Scientist: The target is a bacterial Apea-like HEPN domain-containing protein: MNIDELTNRIRKVSSEKNVQNLAELIQQWKTNDKNAIELKKNIERYFENELIDKKSDFEKVYGMWTDFRDSAIHGIGGMTMNERLYLFGLVNLFDNSKNILEREKFYKKLLAKNNV

The starting design is an 89-residue minibinder: MTEKQKKRRVRLFERKLIRIAMMVDRRANAKAGSDVADSLKEDIEEAIKNLKEEEDNDDDKEGVKELLEELEELKEEHEEVKEELKKLQ

Folding the sequences together gives this model.
């Protein structure tokens, strides 16, 4: 499950503002300057501080998040750059980068070293 | 703190306990789950203490009593979840 599929599934659980806002917060990470560990911290802070009204909706949404977190974020070190770009929904943004400085931002964001 | 803010805090504690219980069900890192459970216990006990100090001075004494009852129930559920975490270690 990649990050775009994650947010699509989250949005489908409930129209509640705090569920829709969570999906938007995750999507906004794709274009900000935060790395994958900072994404995890921000989303877990969101669950600490924002109330999803129905317990069943909360359980579904948190379960979807932890599935992604455990596979993509905690497993990120064993992935190639191409696998990271796919799972974090950054293939097109990376391919559209104009220069080396823009591409280096994605390596930092995805906790990867560009050894060249 | 308003009664709405106090109820919201109690609901957030409940959500945190659910997250810990889901960690137990997934058989994830038992040490990380135990550390989070210890932190939650401290937060629950602090909330109980603060509400007891406010009980005689609060205009809504029945609302405070209801929140205290909910926190005591959460404390009991927390002990059950913590016992399950010990079985994973």

Where do they meet?

Colleague: Every structure and binding outcome here comes from computational prediction, not measurement. The binder's first helix lies across a largely acidic target surface running from Phe47 to Asp70. Binder Leu12, Ile18 and Met22 cover target Leu51, Phe58 and Tyr62 respectively, while binder arginines reach carboxylates and backbone.

Scientist: Quick sanity check on binder Met22→Arg: gain, loss, or wash?

Colleague: A large predicted loss. Methionine rested against target Glu59 and Tyr62, and arginine yields no reliable pose. That spot may tolerate charge poorly.

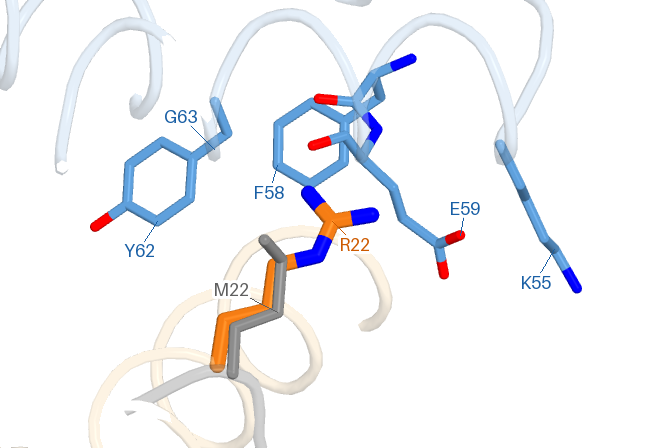
Met22→Arg overlaid on the earlier pose, with the old side chain gray, the new orange, and target residues including Glu59 and Tyr62 blue. Each close-up shows one of several predicted models, with close polar atoms joined by dashes; the discussion ignores those that don't recur across predictions.

Scientist: After Arg11→Lys and Met22→Ile, does it bind more or less avidly?

Colleague: Far less, the prediction suggests. The original residues touched target Leu51, Glu59 and Tyr62. Both mutations look conservative, yet the binder's placement becomes uncertain, and either could be responsible.

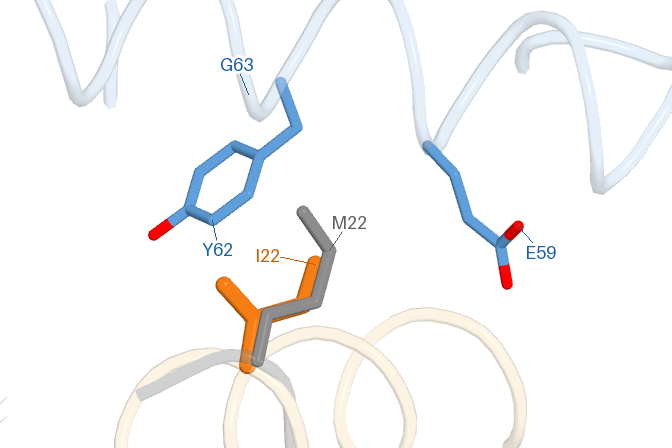
Met22→Ile overlaid on the earlier pose, beside target Glu59, Tyr62 and Gly63.

Scientist: Leu12→Tyr, Arg15→Tyr and Arg19→Ala: good idea or bad for binding?

Colleague: Bad; predicted binding plunges. Leu12 covered target Leu51, Arg15 hydrogen-bonded to the target backbone at Ile52 and Asp53, and Arg19 paired with target Glu48. No convincing complex survives their joint replacement.

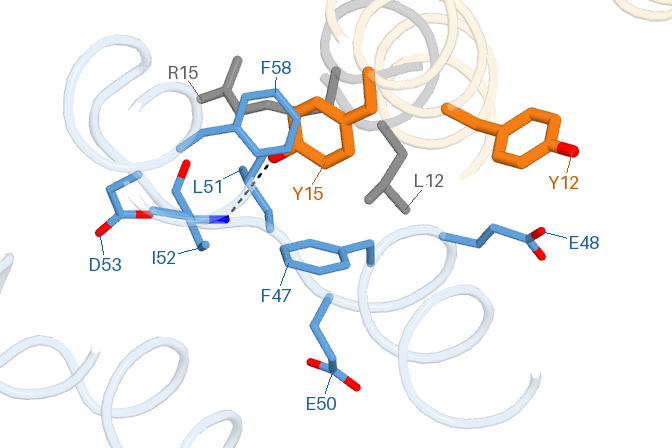
Arg15→Tyr and Leu12→Tyr, with target Leu51, Ile52, Asp53 and Phe58.

Scientist: Lys16→Met: gain, loss, or wash?

Colleague: A large computed loss. Lysine only grazed target Glu48, so contacts hardly explain why docking becomes unreliable. Its positive charge may suit the acidic surroundings.

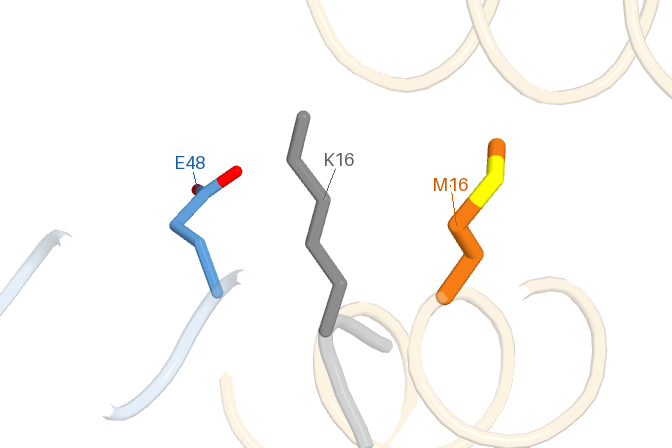
Lys16→Met overlaid on the earlier pose, near target Glu48.

Scientist: With Met23→Gly, is binding tighter or weaker?

Colleague: Tighter, as modelled, and this becomes the reference, the design later steps build on. Neither residue steadily touches the target, and binder Glu14 stops packing against target Lys55, so the contacts leave the gain unexplained.

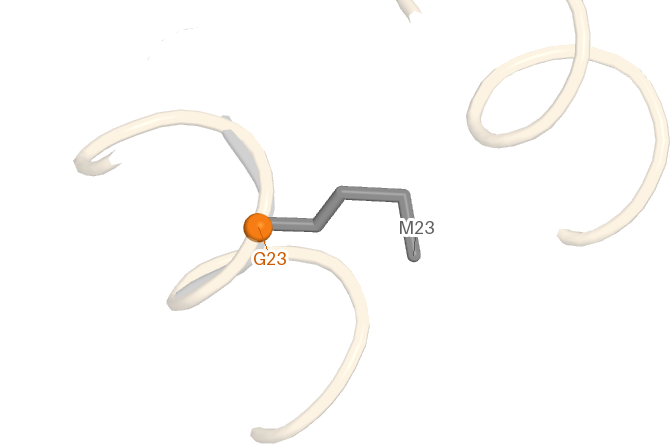
Met23→Gly, with no target residue near enough to draw.

Scientist: Are Glu14→Asn, Arg19→Ser and Arg26→Lys a good idea?

Colleague: No, expected binding drops sharply. Those residues formed salt bridges to target Lys55, Glu48, Asp67 and Asp70. The variant has no dependable pose, perhaps because charge pairing weakens along the helix.

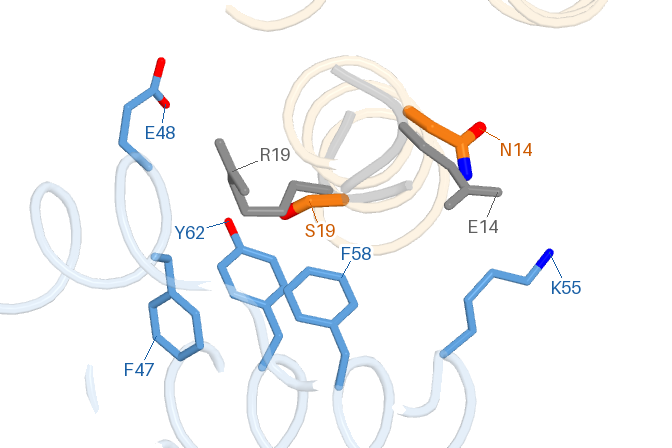
Arg19→Ser and Glu14→Asn overlaid on the earlier pose, with target Glu48, Lys55 and Tyr62.

Scientist: Quick check on Arg15→Leu, Ile18→Lys and Arg19→Asn: gain or loss?

Colleague: A heavy predicted loss. All three leaned on target Phe58, and now no clear pose emerges. Losing Arg15's hydrogen bonds and putting polar groups by that ring could both hurt.

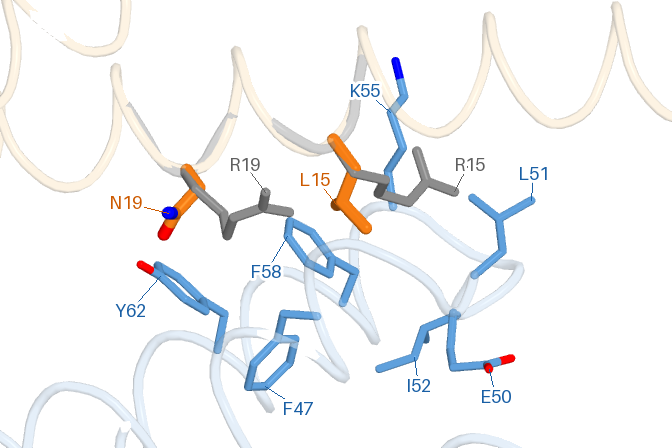
Arg15→Leu and Arg19→Asn overlaid on the earlier pose, with target Phe47, Leu51 and Phe58.

Scientist: After Leu12→Tyr alone, more avid or less?

Colleague: Much less, by prediction. Leucine nestled against target Asn49 and Leu51, whereas tyrosine leaves the docking unresolved. That loop seems to prefer leucine's shape.

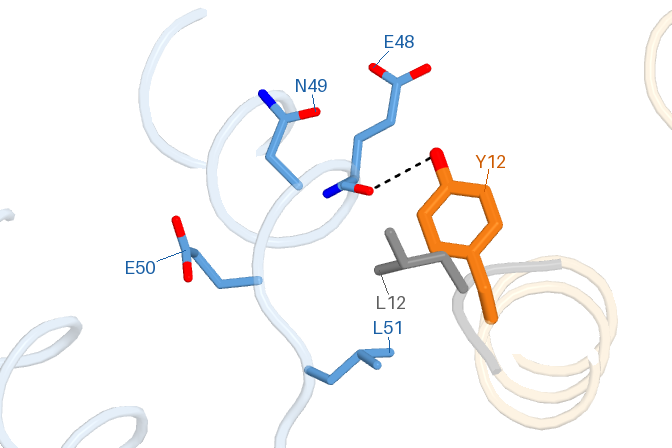
Leu12→Tyr, beside target Asn49 and Leu51.

Scientist: Arg19→Met with Ala28→Glu: good idea or bad?

Colleague: Good; predicted affinity rises greatly, making this the reference. Met19 gives up arginine's hydrogen bond and salt bridge but packs against target Phe47, Glu48, Phe58 and Tyr62, a mostly aromatic patch suited to a flexible nonpolar chain. In a binder loop, where alanine had no steady partner, Glu28 pairs with target Arg69, though close to like-charged Asp70. Binder Lys16 loses a bridge to target Glu48. Either mutation, or both, could drive the gain.

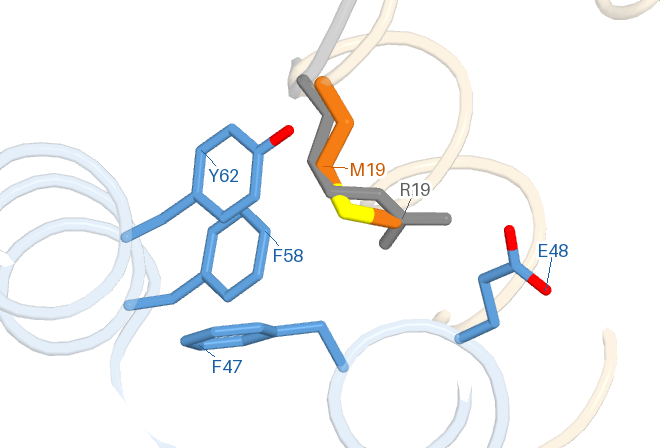
Arg19→Met, among target Phe47, Glu48, Phe58 and Tyr62.

Scientist: Arg11→Lys by itself: gain, loss, or wash?

Colleague: A predicted wash, so the reference keeps arginine. Lysine retains the packing against target Leu51 and the bridge to Asp53, suggesting that arginine's hydrogen bond to the Asp53 backbone is dispensable.

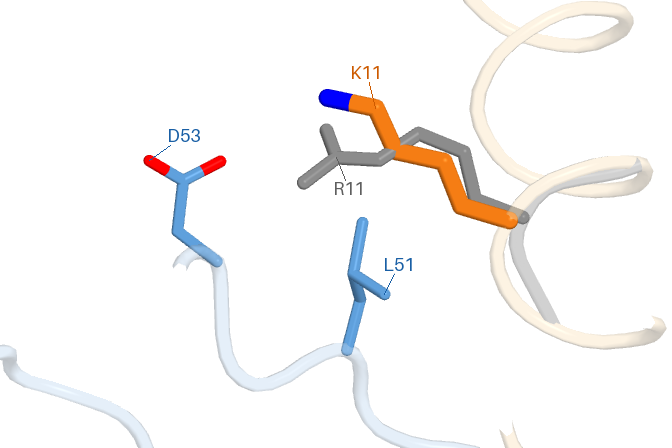
Arg11→Lys, with target Leu51 and Asp53.

Scientist: After Met19→Val and Arg26→Leu, does it hold more or less tightly?

Colleague: Far less, as computed, with no trustworthy pose. Valine may fall short of the aromatic patch, and leucine cannot replace arginine's bridges to target Asp67 and Asp70.

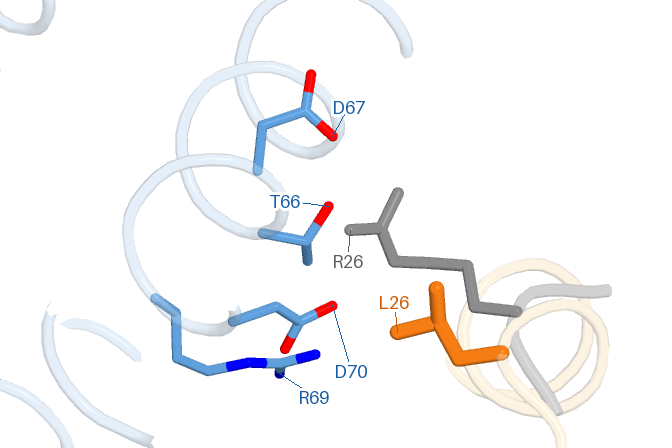
Arg26→Leu, with target Thr66, Asp67, Arg69 and Asp70.

Scientist: Is Arg26→Leu alone a good idea?

Colleague: No, modelled binding falls steeply. Leucine loses hold of target Thr66, Asp67 and Asp70, and binder Glu28 parts from target Arg69. A new contact between binder Asp25 and target His74 doesn't compensate. Arg26 apparently anchors this end.

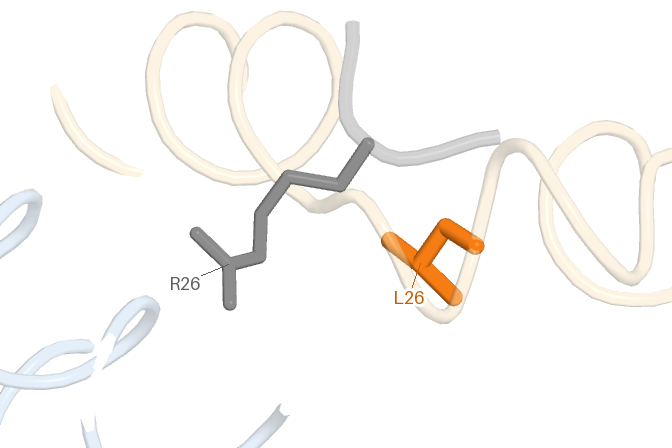
Arg26→Leu with the old binder overlaid on the new pose, and no target residue within drawing range.

Scientist: Leu12→Ile plus Met22→Trp: gain, loss, or wash?

Colleague: A large predicted loss. Isoleucine merely brushes the target loop that leucine covered. Tryptophan keeps target Tyr62, reaches Gly63 and hydrogen-bonds to Thr66, but binder Arg26 loses its grip on that threonine. New contacts may come at a neighbour's expense.

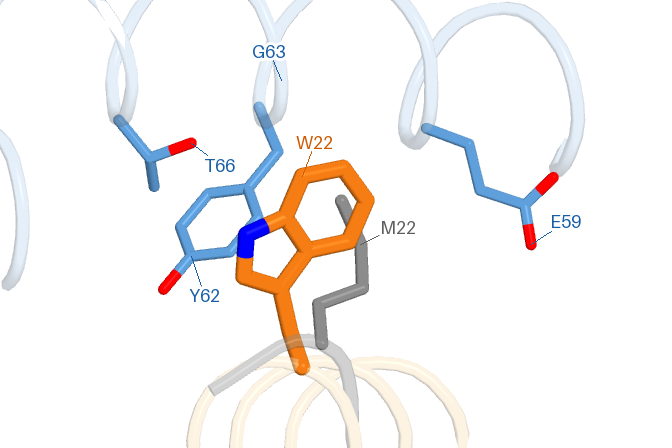
Met22→Trp, with target Tyr62, Gly63 and Thr66.

Scientist: More or less avid after Lys16→Leu and Arg26→Trp?

Colleague: Much less, according to the prediction. Leu16 packs against target Glu48, which lysine only skimmed, but Trp26 finds no lasting partner and Glu28's bridge disappears. Bulk seems no substitute for arginine beside the target's aspartates.

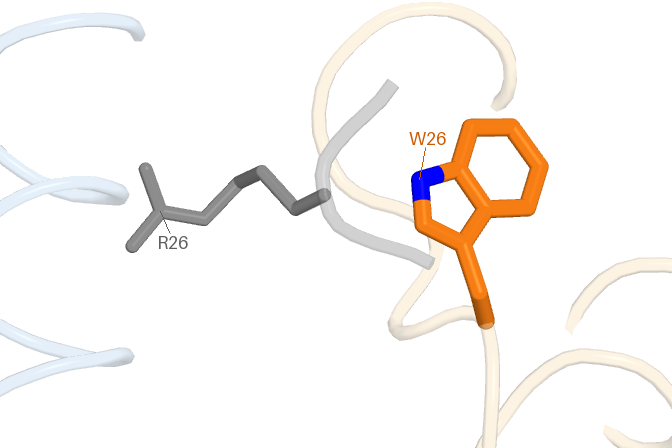
Arg26→Trp with the old binder overlaid on the new pose, and no target residue close enough to show.

Scientist: Glu14→Asp, Arg15→Asp and Ile18→Arg: good idea or bad?

Colleague: Bad; expected affinity drops sharply, and the binder cannot be placed reliably. Glu14 scarcely met target Lys55, so likelier causes are an acid replacing Arg15 near target Asp53, or a charge replacing Ile18 against target Phe58.

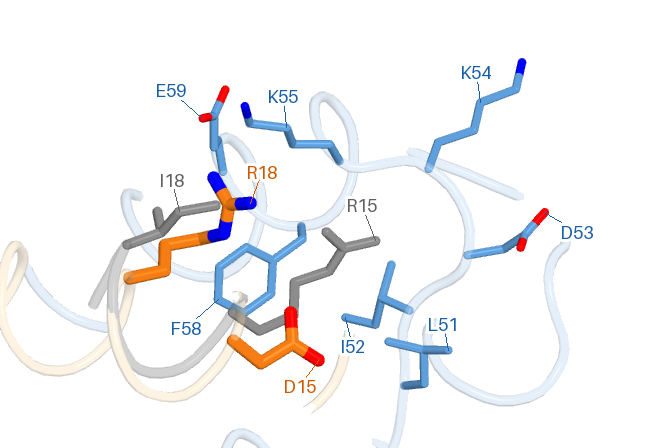
Arg15→Asp and Ile18→Arg overlaid on the earlier pose, with target Asp53, Lys55 and Phe58.

Scientist: Sanity check on Glu3→Phe, Arg8→Lys and Glu45→Asp: gain, loss, or wash?

Colleague: A predicted gain, and all three join the reference. Lys8 lies against target Leu51, replacing arginine's polar links to target Asn49 and Glu50. Binder positions 3, in the first helix, and 45, in the second, make no steady target contact before or after. The credit can't be assigned.

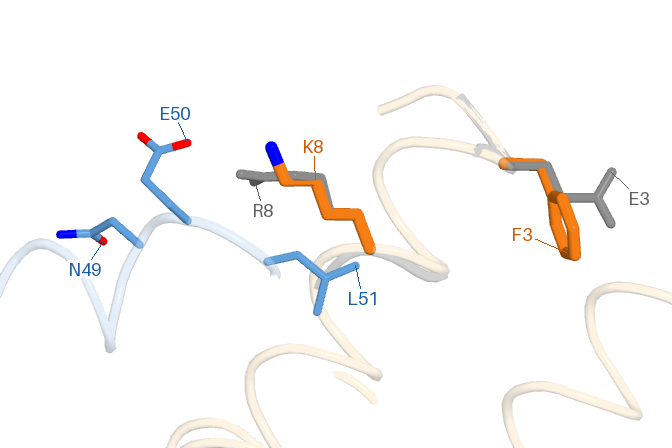
Arg8→Lys and Glu3→Phe, with target Asn49, Glu50 and Leu51.

Scientist: After Met22→Thr, Gly23→Leu and His78→Phe, tighter or weaker?

Colleague: Weaker, as modelled. Threonine still meets target Tyr62, while binder positions 23 and 78, the latter in the third helix, stay off the interface. The contacts offer no clear cause.

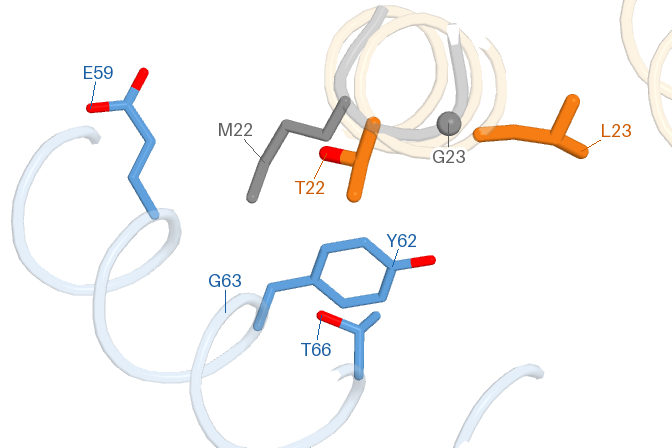
Met22→Thr and Gly23→Leu, with target Glu59, Tyr62 and Thr66.

Scientist: Arg11→Leu, Glu14→Asp and Arg15→Glu: good or bad for binding?

Colleague: Bad; predicted binding is far weaker. Leu11 keeps target Leu51 but loses Asp53, and the shorter Asp14 misses target Lys55. Glu15 still hydrogen-bonds to target Ile52 but no longer to Asp53, whose charge may repel it.

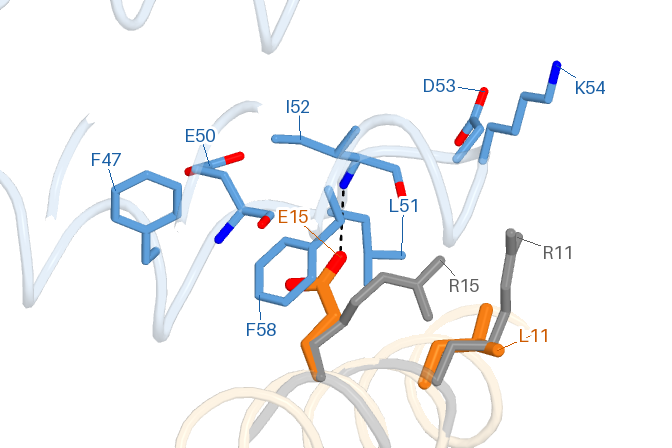
Arg15→Glu and Arg11→Leu, with target Leu51, Ile52, Asp53 and Phe58.

Scientist: Which design comes out best?

Colleague: The one carrying Glu3→Phe, Arg8→Lys, Arg19→Met, Met23→Gly, Ala28→Glu and Glu45→Asp, which has a confidently modelled interface and is predicted to bind far better than the start: MTFKQKKKRVRLFERKLIMIAMGVDRRENAKAGSDVADSLKEDIDEAIKNLKEEEDNDDDKEGVKELLEELEELKEEHEEVKEELKKLQ

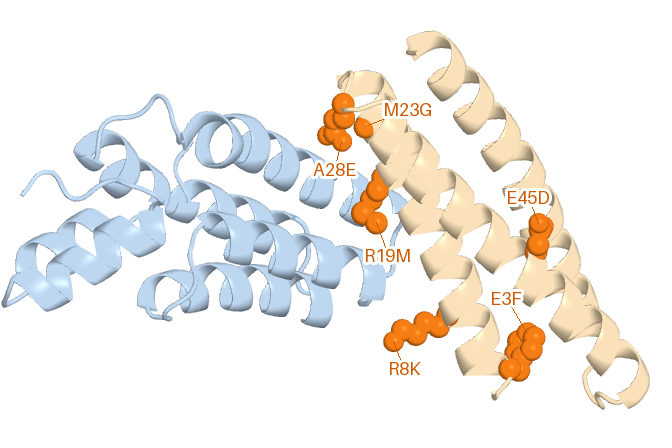
The final complex, with the target pale blue, the binder pale orange, and side chains that differ from the start as orange spheres.

Scientist: So what does this target want from a binder?

Colleague: The predictions favor a helix with a nonpolar centre and charged flanks. Binder Ile18, Met19 and Met22 cover the target's aromatic patch of Phe47, Phe58 and Tyr62, while binder Lys8 and Leu12 meet target Leu51. Binder Arg15 holds the target loop's backbone, Glu14 pairs with target Lys55, and either arginine or lysine at 11 serves target Asp53. At the other end, binder Arg26 engages target Asp67 and Asp70, and binder Glu28 meets target Arg69. Lys16 and Gly23 are favored in the binder too, for less obvious reasons.

Single mutations argue against tyrosine at 12, methionine at 16, arginine at 22 and leucine at 26. Replacing Arg15 or Ile18 also looks risky, although that evidence comes only from combined mutations.